Designing a minibinder against an actinobacterial acyl-CoA thioesterase

The target is an acyl-CoA thioesterase from Actinomycetota, a member of a family of enzymes that split acyl-CoA into a free acid and coenzyme A. The sequence used may be a single domain of the protein.

Target sequence: MAFHYQFRPRYIDCDAQKVMHNANYLAYVDDAVDCFFRSRLGGFEEVGFDAMVKKATVEWQAPARMHDIVDCDVRISRWGNTSFDVEVVGTIHGEPCFTAFVVNVSTTPGAPVPTPVPEHVRAALSE

The binder is a 67-residue minibinder with three helices and a C-terminal strand.

Starting design: GKEEVIRLIEEAIEKAKGPEMKGFFKSALEFMVAHEPSEEQLALARDQVRKYLETGEFSFTMTIEFQ

Modelled complex:
């Protein structure tokens, strides 16, 4: 079941033509994924889990503008042993805007070493 | 290579109809200059920008890999 997230490009996110800068999508994608993790897991330290981003890809179908309302659906798109992918699909008034794919590596807090995704984390993020 | 993709994006900026697409490609140019895309990423960007210039059909992809 997808997690819903919403953002509105701010003045500082956009160029002089009020078009959102490509690089600024990643900050919102990162926040969307973080909100998803927090909604399903609560605090990371409480569950003994952390994730590091290995790769982020954004595919655009249309640019966003200042004051657009961008609706995002966030879900796990792939499970590996120590890795998993998060998909973020952004739309504006139901029309495609972007799709982002974030490759995460499962780690323990404070240790940047790949570890298997804990069963309780996999279960919680799969709901 | 990267230099060819930059020139194609510059052409897209010039030929884009309206401020929305001009702004998007200006931002894409800034990204392309600031990063070191792989050969695969460069090939995709080239094909996407050429498709836009030839047909008006828009798509674009940006990938960042962390070490």
């Amino acid at each position: 079941m997808a997690f819903h997230y919403q953002f509105r490009p701010r003045y500082i996110d956009c160029d002089a033509q009020k078009v959102m800068h490509n690089a600024n999508y990643l900050a919102y994608v990162d926040d969307a994924v973080d909100c998803f993790f927090r909604s399903r897991l609560g605090g990371f330290e409480e569950v003994g889990f952390d994730a590091m981003v290995k790769k982020a890809t954004v595919e655009w179908q249309a640019p966003a503008r200042m004051h657009d309302i961008v609706d995002c659906d966030v879900r796990i798109s792939r499970w590996g042993n120590t890795s998993f992918d998060v998909e973020v699909v952004g739309t504006i008034h139901g029309e495609p805007c972007f799709t982002a794919f974030v490759v995460n590596v499962s780690t323990t807090p404070g240790a940047p070493v790949p570890t298997p995704v804990p069963e309780h984390v996999r279960a919680a993020l799969s709901e | 290579g990267k230099e060819e993709v930059i020139r194609l994006i510059e052409e897209a900026i010039e030929k884009a109809k309206g401020p929305e697409m001009k702004g998007f490609f200006k931002s894409a140019l800034e990204f392309m200059v600031a990063h070191e895309p792989s050969e695969e990423q460069l090939a995709l960007a080239r094909d996407q920008v050429r498709k836009y210039l030839e047909t008006g059909e828009f798509s674009f992809t940006m990938t960042i890999e962390f070490q």

The site combines a target strand, Val53 to Trp60, with a short helical stretch from Asn22 to Leu26 and the loops around Gln17 and Pro63. The binder's strand runs alongside the target's: binder Phe60, Met62, Ile64 and Phe66 pair through their backbones with target Trp60, Val58, Ala56 and Lys54. The binder's second helix covers the rest, with Phe24 against Asn22, Trp60 and Pro63, and Ser27 hydrogen-bonded to the backbone of Asn22. Structures and binding outcomes alike are computed here, with no experiment behind them. Each mutant is compared with the working design, the best so far, and its edits are kept only if it ranks better.

1. The first mutant is E20P + T63E. In the starting design, Glu20 rests on the target's Pro63, while Thr63, on the strand, contacts Lys55 and hydrogen-bonds to Thr57. The mutant ranks worse, so neither edit is kept. Pro20 now sits against Arg65, and Glu63 keeps the Thr57 hydrogen bond and adds a salt bridge to Lys55. That pairing of opposite charges is sensible chemistry, so the contacts do not explain the drop.

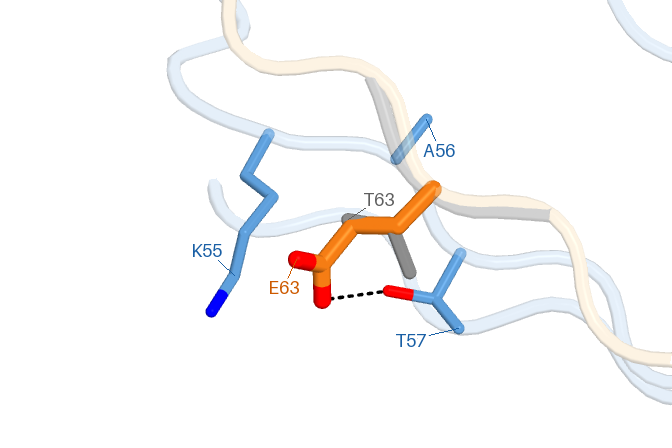
Close-up of T63E near target Lys55, Ala56 and Thr57, with the old side chain gray, the new one orange and the target's residues blue. Here and below, any dashes link polar atoms that lie close in one sampled model; the text counts only contacts that most of the models share.

2. The next mutant is E20Y + A28S + S59Y. Glu20 touches Pro63; Ala28 and Ser59 only graze Asn22 and Trp60. Predicted binding is much weaker, and the working design stands. The model no longer places this mutant with confidence, so its new contacts cannot be read. One possible factor is the loss of Glu20's negative charge near Arg65, though three edits changed together.

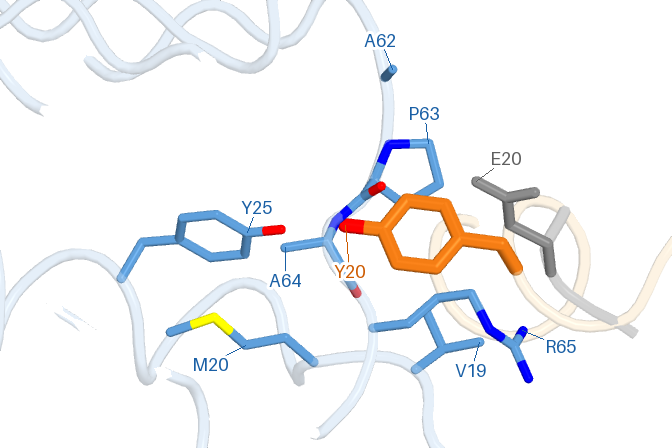
Close-up of E20Y, with the variant laid onto the earlier design's pose, near target Pro63 and Arg65.

3. G23H + F60T comes next. Gly23 lies close to Asp15 and Val19 on the target with little real contact, and Phe60 covers Trp60 while pairing with its backbone. The pair is predicted to be strongly damaging and is dropped. No reliable placement remains. Threonine lacks the aromatic surface that phenylalanine offers Trp60, a likely contributor, but the histidine may matter too.

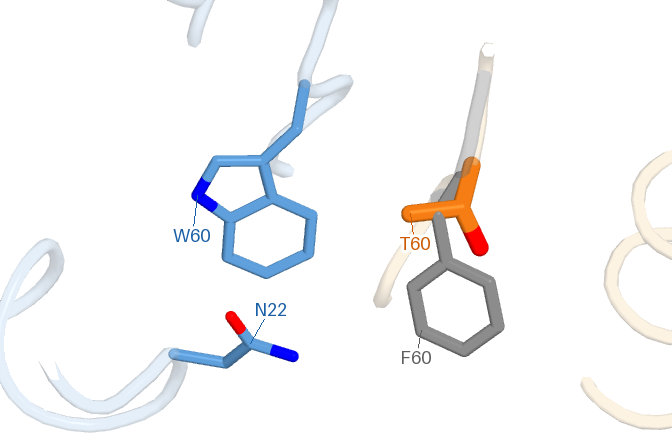
Close-up of F60T near target Asn22 and Trp60.

4. In F24L + K26H, Phe24 starts out against Asn22, Trp60 and Pro63, and Lys26 has only a faint contact with Gln17. Computed binding goes down sharply, and both edits are discarded. Here the pose survives: Leu24 keeps Pro63 but loses Asn22 and Trp60, and His26 finds no lasting partner. Elsewhere Met21 leaves Pro63, and Ser59 gains a hydrogen bond to Glu59. Leucine's smaller, non-aromatic side chain probably covers Trp60 less well.

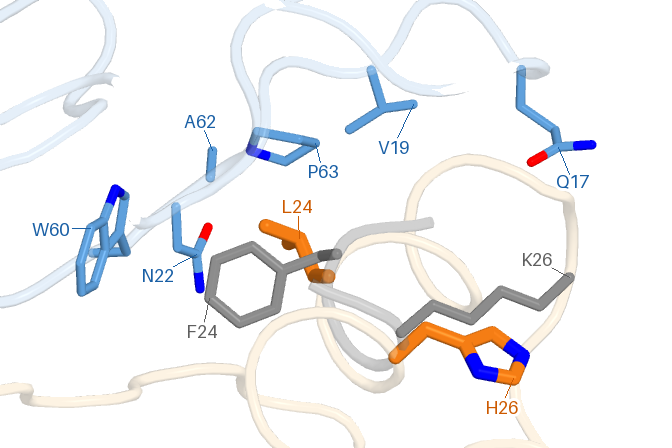
Close-up of F24L and K26H near target Gln17, Asn22, Trp60 and Pro63.

5. P19R + S27N + F58Y touches three contact positions: Pro19 against Gln17, Ser27 bonded to the backbone of Asn22, and Phe58 over Trp60, Gln61 and Ala62. The mutant ranks far worse, leaving the working design unchanged. The prediction does not settle on a binding pose. Asparagine is bulkier than serine and may crowd the helix contact, but the three effects cannot be separated.

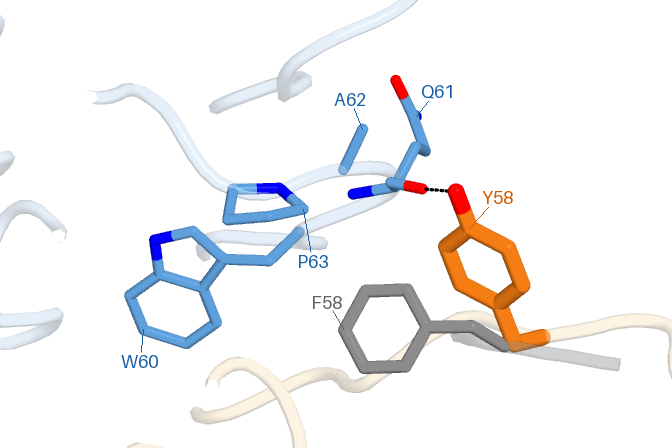
Close-up of F58Y near target Trp60, Gln61, Ala62 and Pro63.

6. E20W + F24Y + F60Y puts larger side chains where Glu20 meets Pro63, Phe24 meets Asn22, Trp60 and Pro63, and Phe60 meets Trp60. Predicted binding is heavily reduced, and nothing is carried forward. The new arrangement is too uncertain to interpret. Both tyrosines remain aromatic, so the added polar hydroxyls are one plausible cost in a largely nonpolar patch.

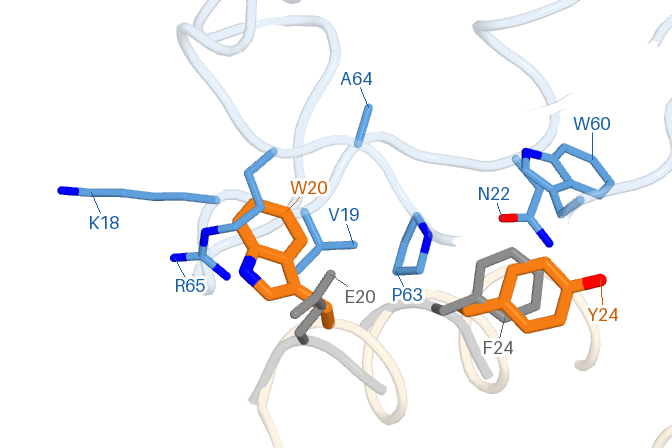
Close-up of E20W and F24Y, with the variant laid onto the earlier design's pose, near target Asn22, Trp60, Pro63 and Arg65.

7. F24S + S27Y changes two neighbors on the helix: Phe24, with its contacts to Asn22, Trp60 and Pro63, and Ser27, with its hydrogen bond to the Asn22 backbone. This is another large drop in predicted binding, and the working design holds. Confidence in the pose is gone. Serine is too small and polar to replace Phe24's nonpolar surface, while tyrosine is much larger than the serine it replaces.

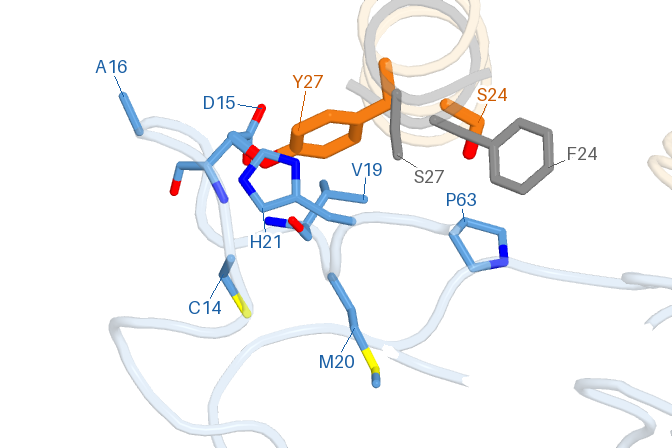
Close-up of S27Y and F24S near target Asp15, Val19, His21 and Pro63.

8. F24Y + F58L + F66M alters three phenylalanines. Phe24 and Phe58 both contact Trp60, and Phe66 lies along Val53, Lys54 and Lys55 at the far end of the strand. The combination is predicted to be severely damaging and goes no further. No trustworthy interface is left to inspect. Two of the edits remove aromatic rings, which probably weakens nonpolar contact, but the blame cannot be divided.

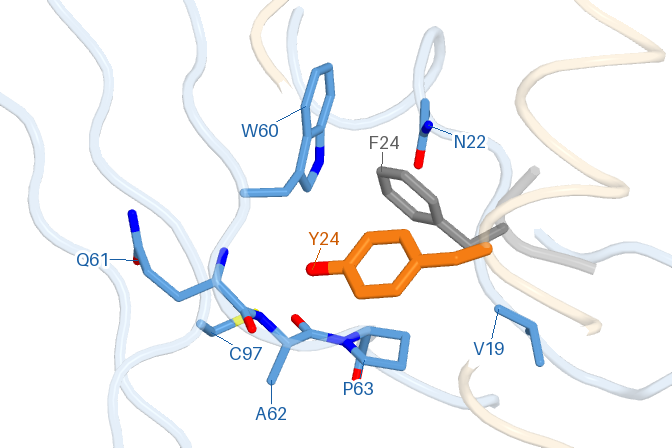
Close-up of F24Y near target Asn22, Trp60 and Pro63.

9. K15Q + K22Y edits two lysines, neither with a steady contact on the target. Predicted binding is improved, and both edits enter the working design. Gln15 still touches nothing on the target, whereas Tyr22 now rests on Gln17. The larger aromatic side chain may add useful surface there, although the mutant does not isolate it from K15Q.

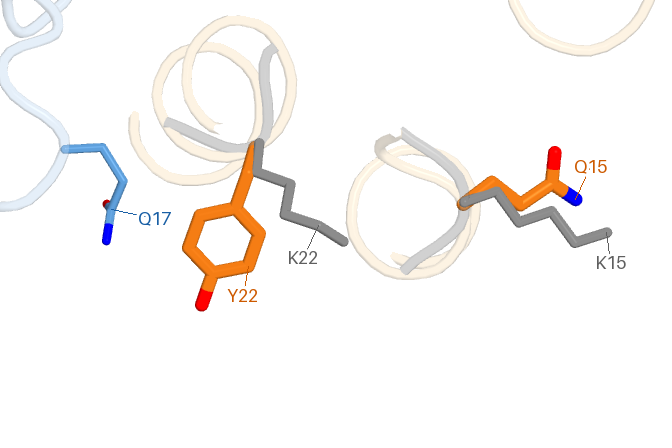
Close-up of K22Y and K15Q near target Gln17.

10. F58Y + T61D is built on that updated design. Phe58 covers Trp60, Gln61 and Ala62, and Thr61 lightly meets Thr57, Val58 and Glu59. The mutant ranks far worse and is set aside. Its pose is not dependable. Threonine's uncharged polar side chain may suit this stretch better than an acidic one beside Glu59, but F58Y could equally be responsible.

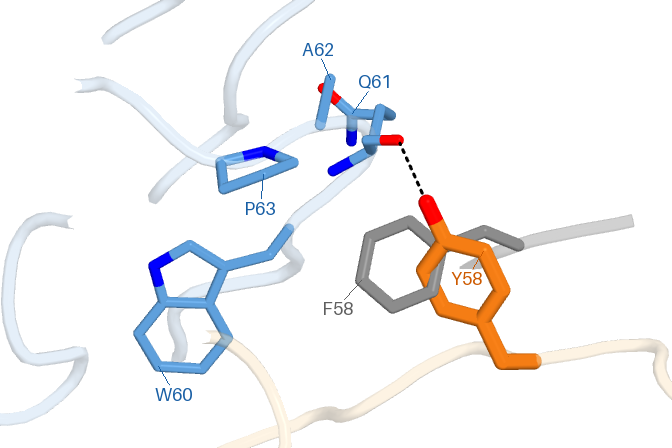
Close-up of F58Y near target Trp60, Gln61, Ala62 and Pro63.

11. E30S + T61L + F66W combines Glu30, which just reaches His21, with Thr61 on its light contacts and Phe66 against Val53, Lys54 and Lys55. Predicted binding is far weaker, so the working design remains. The model offers no firm placement. Tryptophan is still aromatic but larger than phenylalanine, so its size may be a poor match; the other two edits remain possible causes.

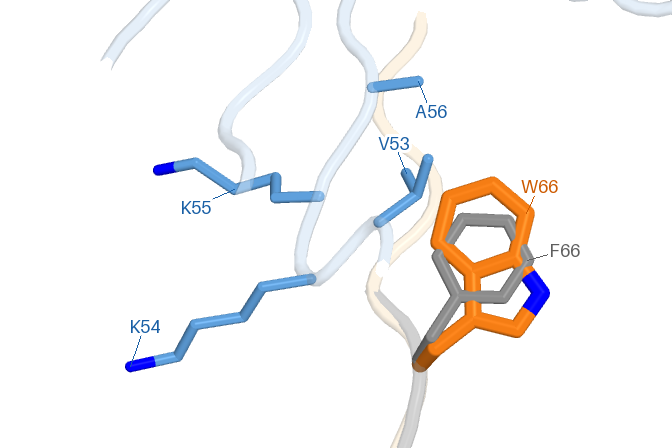
Close-up of F66W near target Val53, Lys54, Lys55 and Ala56.

12. F24M + T61V returns to Phe24, on Asn22, Trp60 and Pro63, and to Thr61 beside Glu59. Computed binding falls steeply, and neither edit survives. Again the complex is not placed reliably. Methionine is nonpolar but not aromatic, and valine gives up threonine's hydroxyl; either loss could contribute.

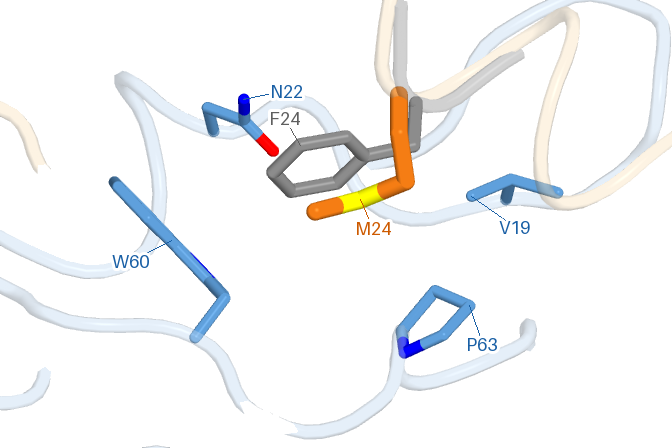
Close-up of F24M near target Asn22, Trp60 and Pro63.

13. P19K + M21A + F31L joins two contact residues, Pro19 on Gln17 and Met21 on Pro63, with Phe31, which has no steady target contact. The mutant is predicted to be highly damaging and is not adopted. Its interface cannot be resolved. Alanine offers much less nonpolar surface to Pro63 than methionine, a likely part of the loss, but not one this mutant isolates.

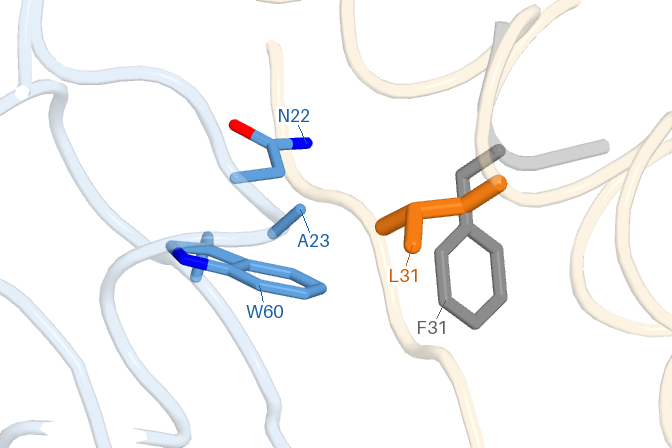
Close-up of F31L near target Asn22, Ala23 and Trp60.

14. P19K + V49I pairs Pro19, still against Gln17, with Val49, which lies away from the target. The result ranks far worse, and the working design is kept. This pose can be read: Lys19 has no lasting contact, Ile49 has none either, and Glu20 loses its contact with Arg65. The lost loop contacts may contribute, though they hardly account for so large a fall.

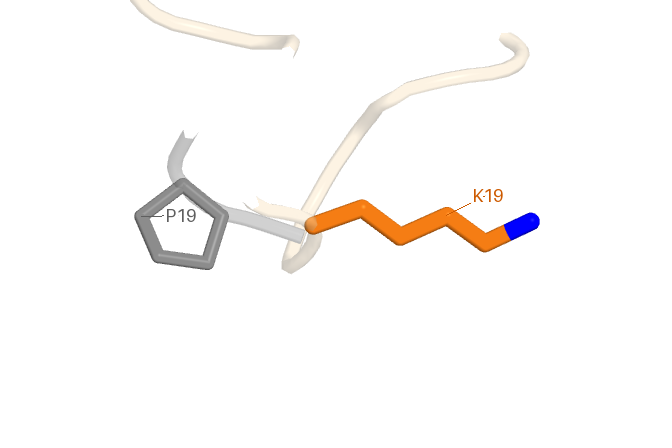
Close-up of P19K, with the old binder laid onto the new pose and no target residue close enough to be drawn.

15. E30Q + F58W edits Glu30, near His21, and Phe58, on Trp60, Gln61 and Ala62. Predicted binding is drastically reduced, and both edits are rejected. The model gives no clear view of the new contacts. Tryptophan keeps the aromatic character but is bulkier, which may not fit here, while glutamine removes Glu30's negative charge.

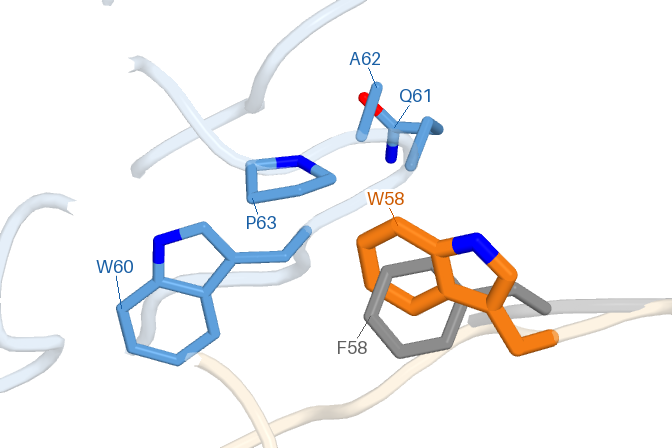
Close-up of F58W near target Trp60, Gln61, Ala62 and Pro63.

16. E20R + F66V reverses a charge and shrinks a ring. In the working design Glu20 forms a salt bridge with Arg65, and Phe66 contacts Val53, Lys54 and Lys55. Computed binding goes down by a wide margin, so the design does not change. The pose is lost to uncertainty. Arginine at position 20 would face Arg65 with like charge, and valine is much smaller than phenylalanine; both probably hurt.

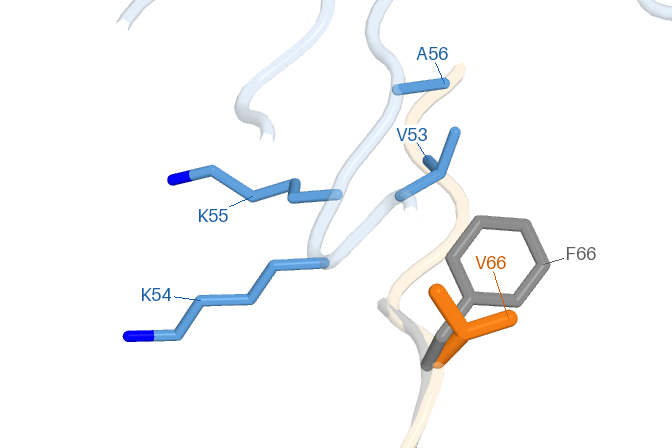
Close-up of F66V near target Val53, Lys54, Lys55 and Ala56.

17. L8E + F31L + K51H involves three residues without steady target contacts. The trio is predicted to be advantageous, and all three edits are carried forward. Leu31 now meets Ala23 and Leu26, Met21 reaches Val19, and the backbone of Gly23 hydrogen-bonds to Asp15 and His21. In exchange, Tyr22 leaves Gln17, Phe24 leaves Pro63 and Ser27 loses its packing against Asn22. Leucine's nonpolar side chain suits Ala23 and Leu26, but the gain belongs to the group.

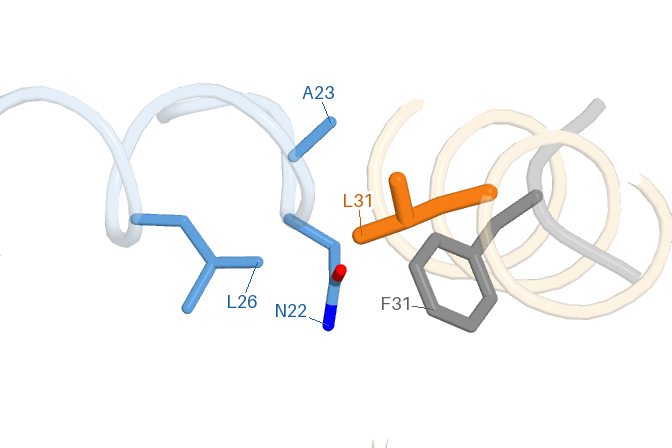
Close-up of F31L, with the old binder laid onto the new pose, near target Asn22, Ala23 and Leu26.

18. P19K + A45M alters two positions that have no steady target contact in the updated design. The mutant ranks better, and both edits are kept. Neither new side chain touches the target. Around them, Glu20 gains Val19 and Ser27 regains Asn22, while the Gly23 hydrogen bonds and Leu31's contact with Leu26 disappear. With Pro19 already off Gln17, lysine has no contact to give up there; the contacts do not show where the gain arises.

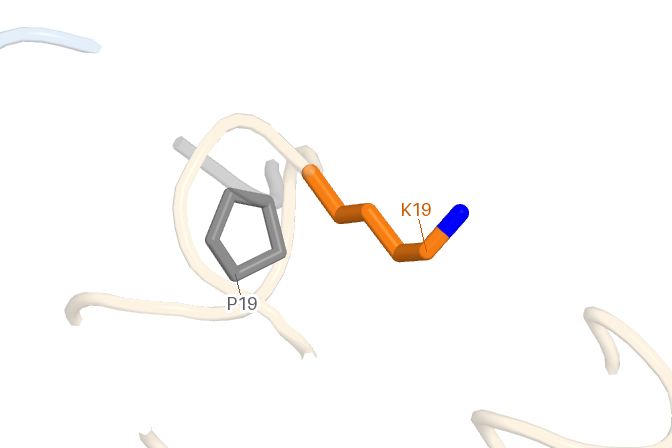
Close-up of P19K, with no target residue close enough to be drawn.

19. L31Y + F58W + F60L changes Leu31 on Ala23, Phe58 on Trp60 through Pro63, and Phe60 on Trp60. Predicted binding is far weaker, and the working design stays as it was. No confident arrangement emerges. Tyrosine brings a polar group and more bulk beside Ala23, and Leu60 lacks an aromatic ring, but the three edits cannot be told apart.

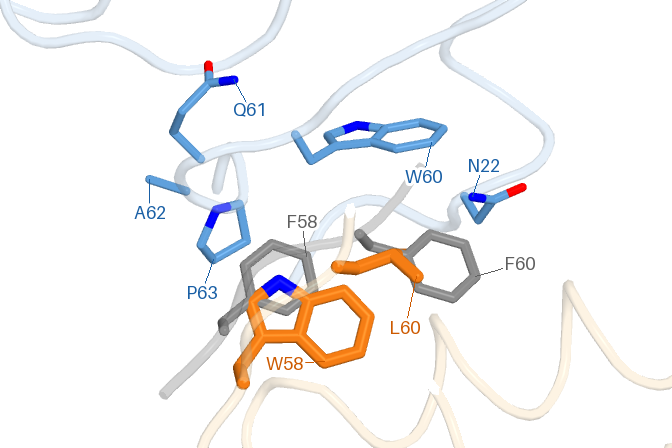
Close-up of F58W and F60L, with the variant laid onto the earlier design's pose, near target Asn22, Trp60, Gln61 and Pro63.

The best design is therefore the mutant from trial 18, carrying L8E, K15Q, P19K, K22Y, F31L, A45M and K51H. It ranks far better than the starting design, and its interface is predicted with confidence.

Final design: GKEEVIREIEEAIEQAKGKEMYGFFKSALELMVAHEPSEEQLALMRDQVRHYLETGEFSFTMTIEFQ

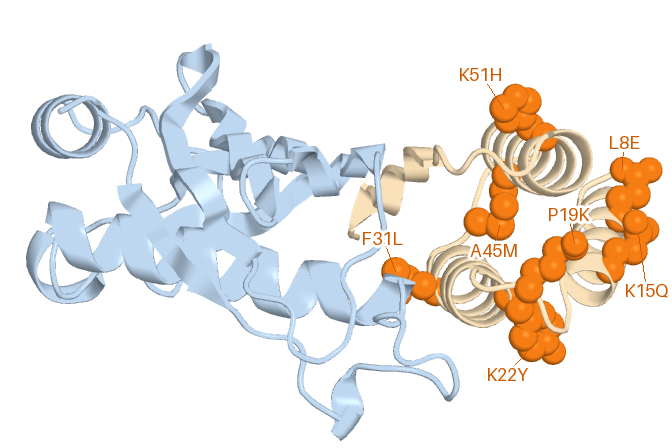
The whole final complex, with the target pale blue, the binder pale orange and the side chains that differ from the start as orange spheres.

What this target wants from a binder, as far as the predictions favor anything, is a strand paired with Val53 to Trp60 and a helix set against Asn22 and Ala23. Phenylalanine is favored at binder positions 24, 58 and 60, around the target's Trp60, and at 66, beside Val53 to Lys55. Every substitute tried at these four, whether smaller, larger or more polar, came in a mutant that ranked far worse, though always with other edits. Thr61 is best left alone on the same evidence. T63E gained a salt bridge yet ranked worse alongside E20P, so an added charge pair is no guarantee.

On the helix, position 27 favors a small serine that can hydrogen-bond to the target's backbone, and position 31 favors leucine against Ala23. F31L also appeared in one poor mutant, so its benefit depends on its company. Position 20 favors a negative charge facing Arg65; proline, aromatics and arginine there all accompanied losses. Lysine at 19 did badly while proline still touched Gln17, and was accepted only after that contact had gone. Edits away from the interface can accompany gains, but their separate effects remain unknown. The safest course is to preserve the phenylalanines, Ser27 and Glu20, and to test changes elsewhere one at a time.